Engineer: A phenylalanine sits in a loop of our target, a glutaredoxin domain-containing protein from Flavobacteriales. The binder is a nanobody, and both chains are numbered sequentially.

Target: MKYELYVGENCHDCKKVCRTIVEMRLDIPVKNIDKGEIPPIDLFIFPALITTDGDLKAYGMDIVHFLKDQRNKAPRLSIFHRLMNFVREHC

Starting binder: QVQLQESGGGLVQPGGSLRLSCAASGDISIYNLLGWYRQSPGKQRELVATISKKGRAYHVYSVKGRFTISRENAKNAWYLQMNSLKPEDTGVYYCHAQYGRSVPSWGQGTQVTVSS

Folding the sequences together gives this model.
Amino acid sequence: MKYELYVGENCHDCKKVCRTIVEMRLDIPVKNIDKGEIPPIDLFIFPALITTDGDLKAYGMDIVHFLKDQRNKAPRLSIFHRLMNFVREHC
Amino acid sequence: QVQLQESGGGLVQPGGSLRLSCAASGDISIYNLLGWYRQSPGKQRELVATISKKGRAYHVYSVKGRFTISRENAKNAWYLQMNSLKPEDTGVYYCHAQYGRSVPSWGQGTQVTVSS
């Protein structure tokens, strides 16, 4: 099952959830509605985690609980560089 | 803009139940998102549950399995059934309604106190 994370600008919880995604090495695209991204369903609370089919899984910091239940292990030697760049660019 | 009125709050012992109601002054069938938020003293208002126009419910982790949001468009009302209440559920509960990306409507709040 593939997920997408929808975020907005000036969203503290969005930044925290984005950081969790990268730290857990999850392959979840981050889409910013304030940069023109259009979600497949109406979303009014951010951040929002949805499936690519438009099924809402969680809002806000509750996403962290959901993702920890889905946790995977993946060793990466350069994760620190990727984390910093990813958070700045997408969040 | 629709006006919202909460009712059903009160004092209850741990393990007890309460049912909150939100009555709206107008037609709620058009609202994309109806919800309940709560605020404990000294904390930020937090989401508890939402229900979409088509009746899809979302409950935050801390209340999942204990709370149930529901929606009655014909009565211009929605509800929060709260079972197995814990002291951590204590706070002021606000109903919330949003159409599109408009400024949301809020109720005045109803106090829920769970204490032994």
């Amino acid at each position: 099952m593939k997920y997408e994370l929808y975020v907005g600008e000036n969203c503290h919880d969005c930044k925290k959830v984005c950081r969790t995604i990268v730290e857990m090495r999850l392959d979840i695209p981050v889409k910013n509605i304030d940069k023109g991204e259009i979600p497949p369903i109406d979303l009014f609370i951010f951040p929002a985690l949805i499936t690519t089919d438009g099924d809402l899984k969680a809002y806000g910091m509750d996403i962290v609980h959901f993702l920890k239940d889905q946790r995977n292990k993946a060793p990466r030697l350069s994760i620190f560089h990727r984390l910093m760049n990813f958070v700045r660019e997408h969040c | 803009q629709v006006q919202l009125q909460e009712s059903g709050g009160g004092l209850v012992q741990p393990g007890g139940s309460l049912r909150l109601s939100c009555a709206a002054s107008g037609d709620i069938s058009i609202y994309n998102l109806l919800g309940w938020y709560r605020q404990s003293p000294g904390k930020q208002r937090e989401l508890v549950a939402t229900i979409s126009k088509k009746g899809r419910a979302y409950h935050v982790y801390s209340v999942k399995g204990r709370f149930t949001i529901s929606r009655e468009n014909a009565k211009n009302a929605w509800y929060l059934q709260m079972n197995s209440l814990k002291p951590e559920d204590t706070g002021v509960y606000y109903c919330h309604a949003q159409y599109g990306r408009s400024v949301p409507s809020w109720g005045q709040g109803t106090q829920v106190t769970v204490s032994s």

Analyst: That is target F44. Every structure and change in binding here comes from computation, not measurement. Each binder mutant is compared with the baseline, the best design so far.

Engineer: The start has no reliable pose, so its contacts are unknown. Will the target be bound less tightly after N32→Y + T50→L + Y58→F, in CDR1 and CDR2?

Analyst: Yes, less tightly, by prediction. All three are more hydrophobic, but no dependable pose emerges to explain the loss.

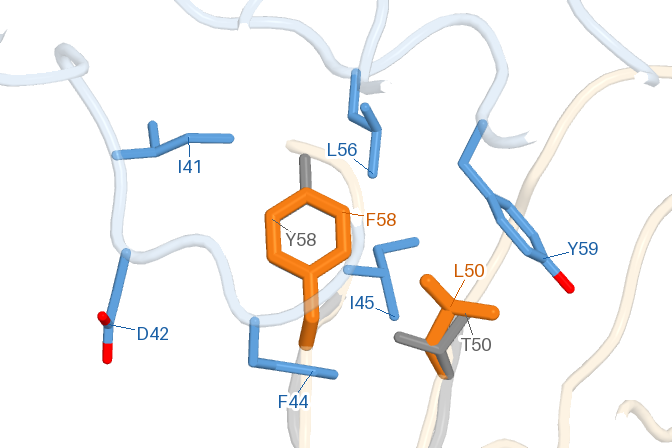
Y58→F + T50→L near target F44, I45 and Y59, old binder overlaid on the new pose, with old side chains gray, new ones orange and target residues blue. Here and below, any dashes link polar atoms that lie close in one sampled model; a bond that most other predictions lack is treated as absent in the text.

Engineer: Does Y58→G alone make this a better binder?

Analyst: No, a worse one is predicted, again without a settled pose. Glycine removes the whole side chain, suggesting the tyrosine contributes something.

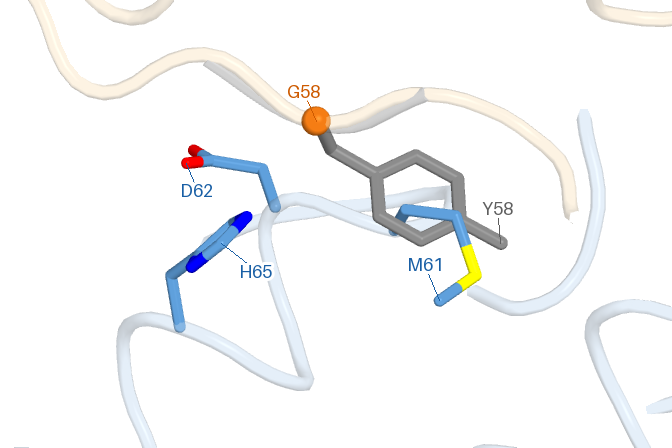
Y58→G with target M61, D62 and H65, old binder overlaid on the new pose.

Engineer: Does T50→M + Y58→F + R101→F, which reaches into CDR3, bind more tightly than the baseline?

Analyst: No, less tightly in the model. Two hydroxyls and a positive charge go together, and with placement uncertain, none can be singled out.

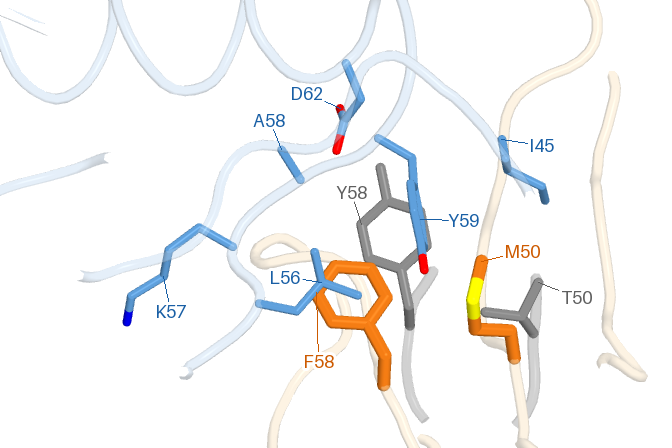
Y58→F + T50→M with target I45, L56, Y59 and D62.

Engineer: How would L33→I + Y58→E + G100→Y, one in each CDR, change engagement?

Analyst: It weakens predicted engagement. Trading a ring for a carboxylate might cost packing, but there are no trustworthy contacts to check.

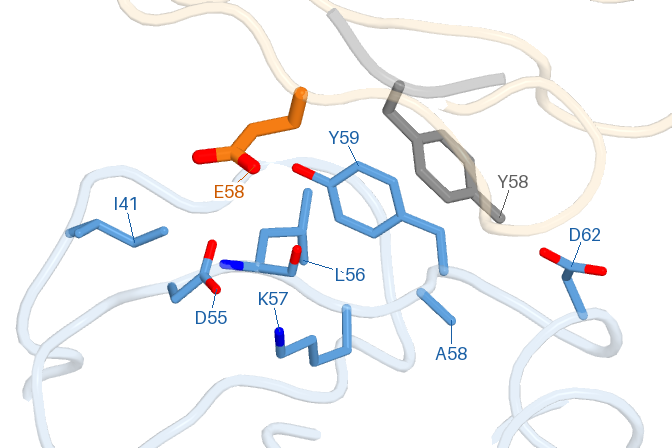
Y58→E with target L56, K57, Y59 and D62.

Engineer: Good or bad for binding: Y58→W + H59→R + R101→Y?

Analyst: Bad, as computed. Binder position 58 stays aromatic but grows; the unresolved pose leaves the cause open.

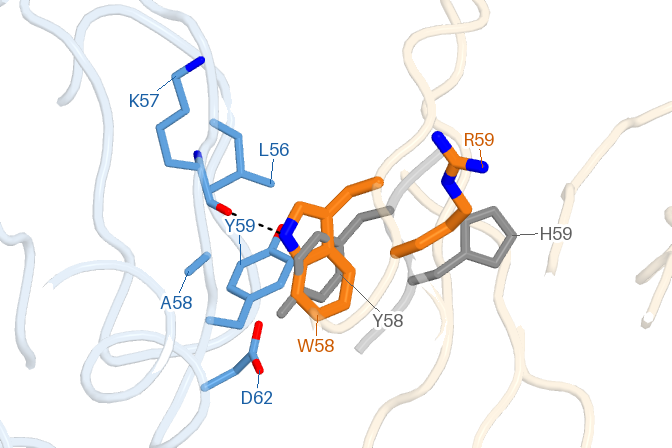
Y58→W + H59→R with target L56, Y59 and D62.

Engineer: Will the hold be looser after L33→P + Y58→S + Q98→E?

Analyst: Yes, a looser hold is expected, still with no clear placement. Proline restricts the backbone and serine lacks the ring, though the added charge could also matter.

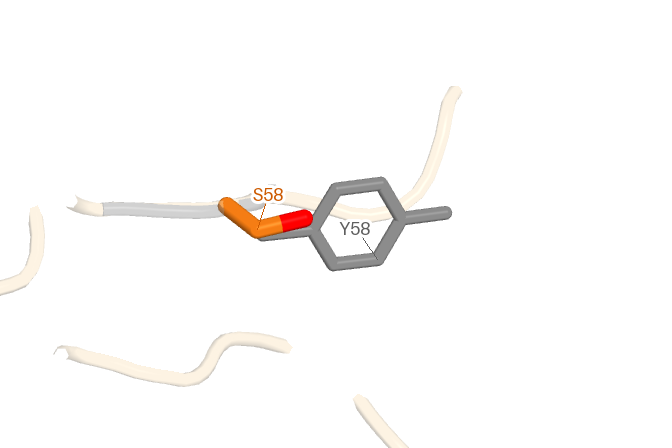
Y58→S, old binder overlaid on the new pose, with no target residue close enough to draw.

Engineer: Does G100→M, in CDR3, improve the binder?

Analyst: No, it is predicted to be worse. Contacts remain unknown, but this loop may accommodate a long hydrophobic side chain poorly.

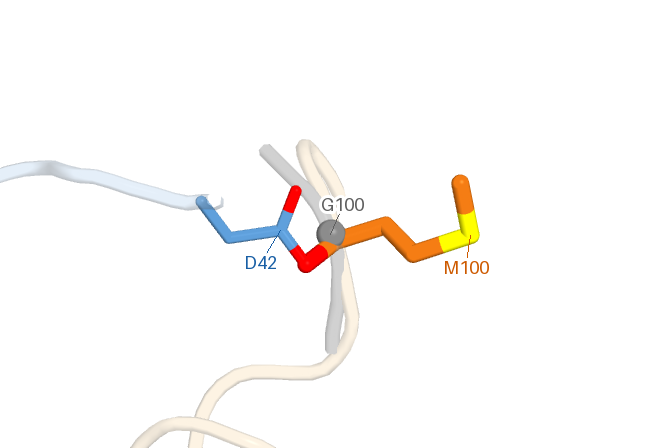
G100→M with target D42, old binder overlaid on the new pose.

Engineer: Does the CDR2 mutant T50→I + Y58→W + H59→F bind more tightly than the baseline?

Analyst: No, less tightly, the prediction says. Extra hydrophobic bulk brings no well-defined pose, and the three effects can't be separated.

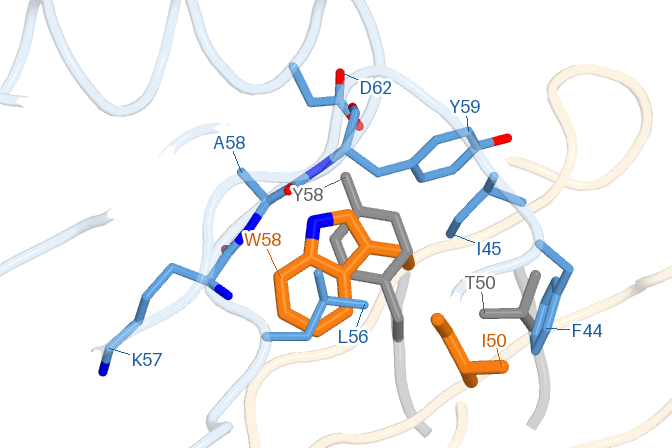
Y58→W + T50→I with target F44, I45, Y59 and D62.

Engineer: How would Y58→H change engagement?

Analyst: It weakens modelled engagement, and the pose stays uncertain. Histidine can hydrogen-bond, but perhaps lacks tyrosine's reach and packing surface. The start remains the baseline.

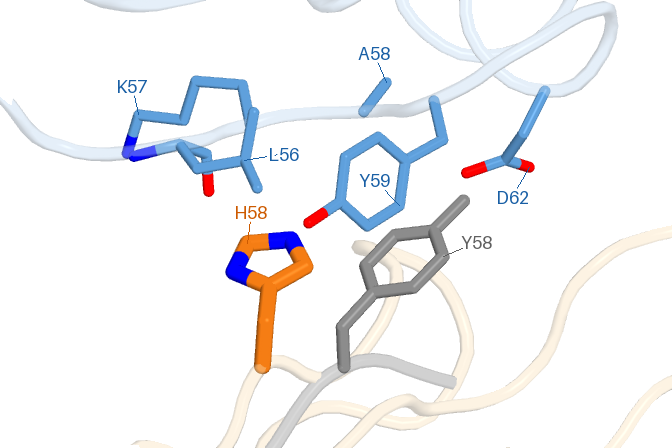
Y58→H with target L56, A58, Y59 and D62.

Engineer: Next door in CDR2, binder A57 has no known contacts either. Good or bad for binding: A57→I?

Analyst: Good, by prediction, and it becomes the baseline. A pose now emerges, yet I57 makes no lasting target contact. Its branched side chain may steady CDR2, though the contacts don't explain the gain.

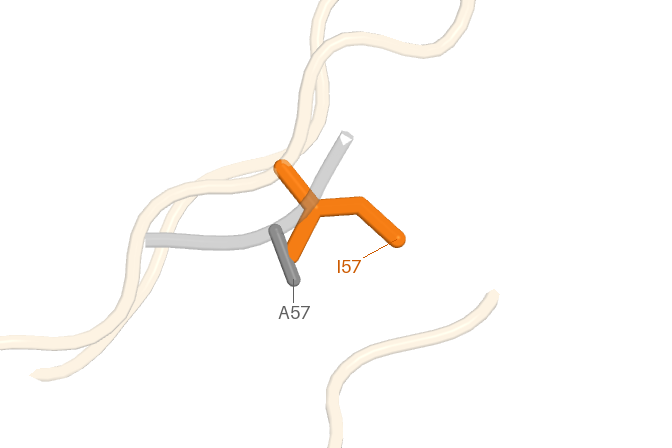
A57→I, with no target residue close enough to draw.

Engineer: In that pose, binder G100 grazes target F44. Will the target be bound less tightly after G100→S?

Analyst: No, about equally tightly in the model, so glycine stays. Serine has no persistent contact, suggesting that the light touch matters little.

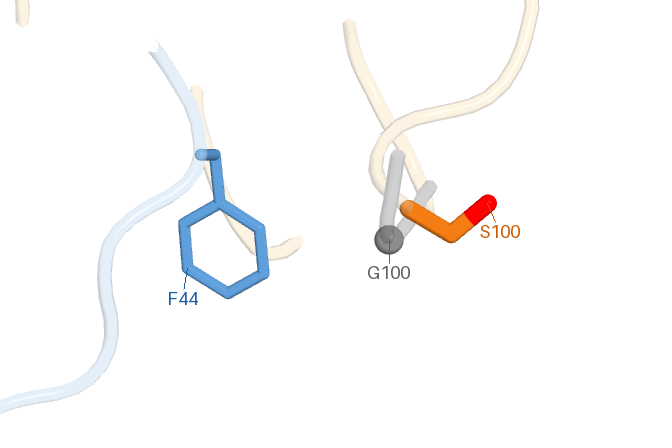
G100→S with target F44.

Engineer: Binder Y58 lies against target L56, A58 and Y59, and hydrogen-bonds to the target's Y59 backbone and D62. Does Y58→F make a better binder?

Analyst: No, a worse one is predicted, and the pose becomes unreliable again. Only the hydroxyl is removed, so its hydrogen bonding probably helps anchor the binder. That fits the decline of every mutant replacing this tyrosine.

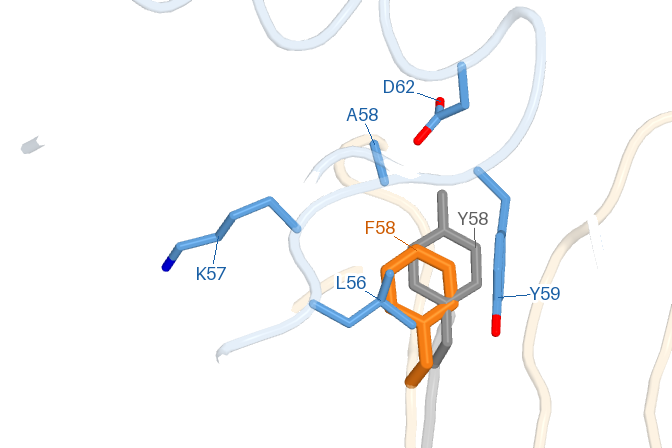
Y58→F with target L56, A58, Y59 and D62.

Engineer: Binder Y31 in CDR1 and K53 in CDR2 have no stable contacts, while G100 brushes target F44. Does Y31→F + K53→S + G100→N bind more tightly than the baseline?

Analyst: Yes, more tightly as computed, and all three carry forward. F31 and S53 still lack regular partners, and N100 only skims target F44. The contacts offer no explanation, and no single substitution earns the credit.

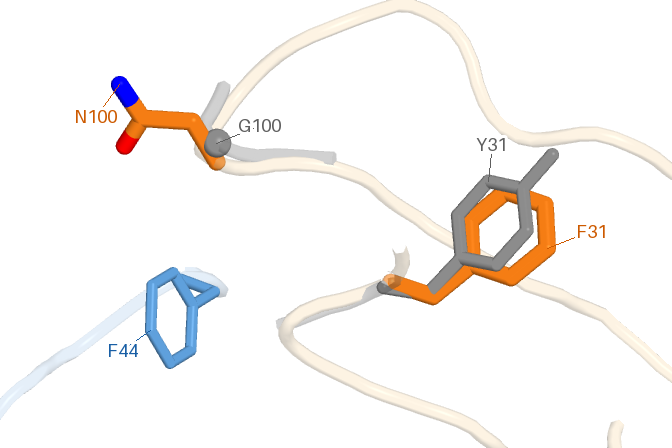
G100→N + Y31→F with target F44.

Engineer: Binder P104, in CDR3, has no consistent target contact. How would P104→Q change engagement?

Analyst: It strengthens predicted engagement and joins the baseline. Glutamine finds no steady partner either, but binder Y61 now rests against target D69, while binder R56 loses its packing against target I41. Removing proline's constraint may let the binder settle differently.

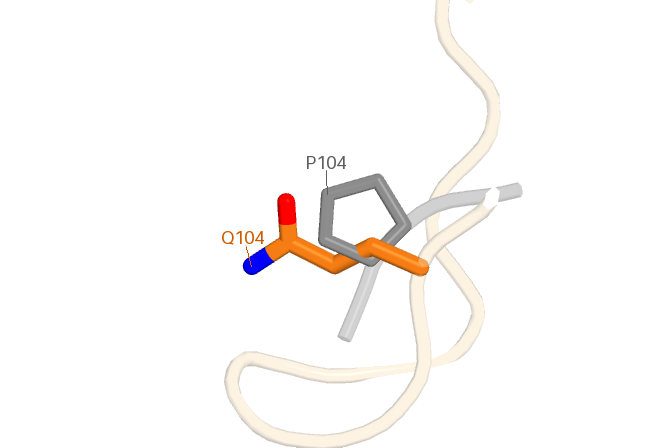
P104→Q, with no target residue close enough to draw.

Engineer: Binder L33 sits against target F44 and I45, and binder S52 against F44. In CDR2, R56 lightly touches target I41, G54 and L56. Good or bad for binding: L33→F + S52→L + R56→E?

Analyst: Bad, with a large predicted loss. F33 keeps leucine's partners and adds target Y59, and binder Q98 gains packing against F44. But L52 leaves F44, merely grazing target L56 and Y59, and E56 holds no contact. The salt bridge from binder K54 to target D42 disappears, as does binder Y61's packing against D69. Added bulk may crowd the site, or glutamate may be unwelcome near the acidic D42.

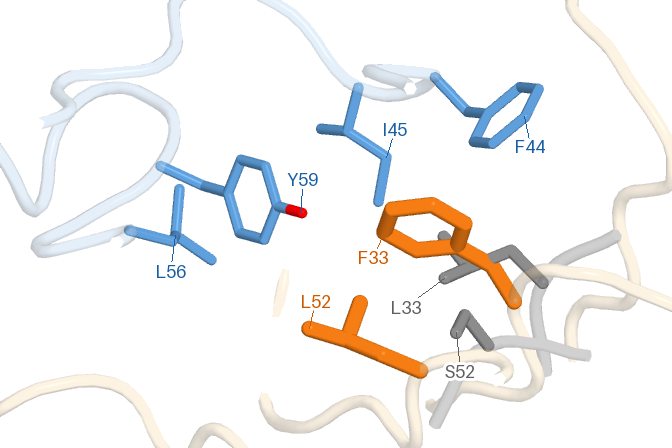
L33→F + S52→L with target F44, I45, L56 and Y59.

Engineer: Back on the baseline, binder S52 meets target F44. Will the target be bound less tightly after S52→T?

Analyst: No, about equally tightly by prediction, so serine stays. Threonine still meets F44, apparently with room for its methyl group. Binder R56 gains a hydrogen bond to the target's D42 backbone, while binder Y61 loses its hydrogen bond and packing with target D69. These changes may cancel.

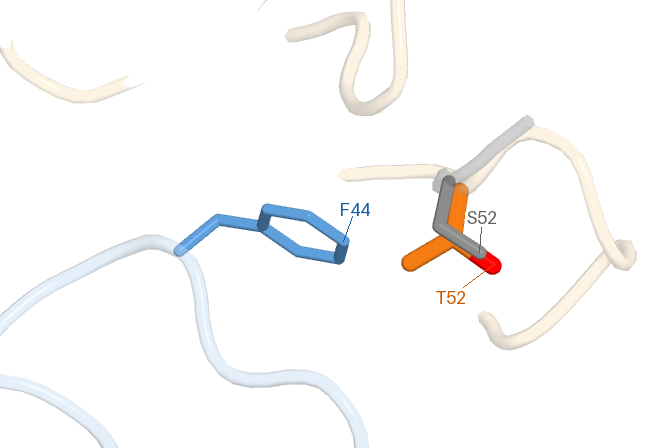
S52→T with target F44.

Engineer: Which design comes out best overall?

Analyst: The one carrying Y31→F + K53→S + A57→I + G100→N + P104→Q. It is predicted to bind far better than the start, with moderate confidence in its interface.

Its sequence: QVQLQESGGGLVQPGGSLRLSCAASGDISIFNLLGWYRQSPGKQRELVATISSKGRIYHVYSVKGRFTISRENAKNAWYLQMNSLKPEDTGVYYCHAQYNRSVQSWGQGTQVTVSS

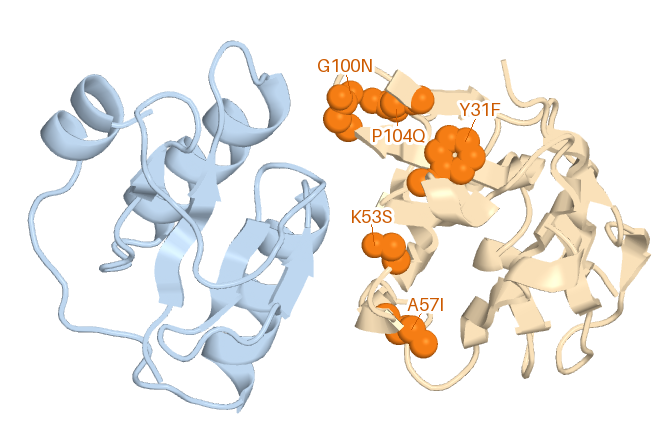
The final complex, target pale blue and binder pale orange, with side chains that differ from the start as orange spheres.

Engineer: What does this target want from a binder?

Analyst: Most clearly, the predictions favor tyrosine at binder position 58, combining packing against target L56, A58 and Y59 with hydrogen bonds to the Y59 backbone and D62. Target F44 is surrounded by modest side chains: binder N32, L33, and serine or threonine at 52, with binder Q98 hydrogen-bonding to its backbone. Binder L33 and framework L47 cover the hydrophobic target I45, and L47 also meets target Y59.

The target's aspartates find complementary partners. Binder K54 forms a salt bridge with D42, and binder R101 forms one with D34 while lying against target F46. Framework V60 and Y61 meet target D62, and Y61 also engages D69. These roles rest on the modelled pose, since no single substitution tests them.

The predictions also favor isoleucine at binder 57 and glutamine at 104, probably indirectly. They argue against replacing binder Y58, putting methionine at 100, or combining bulk at 33 and 52 with an acid at 56.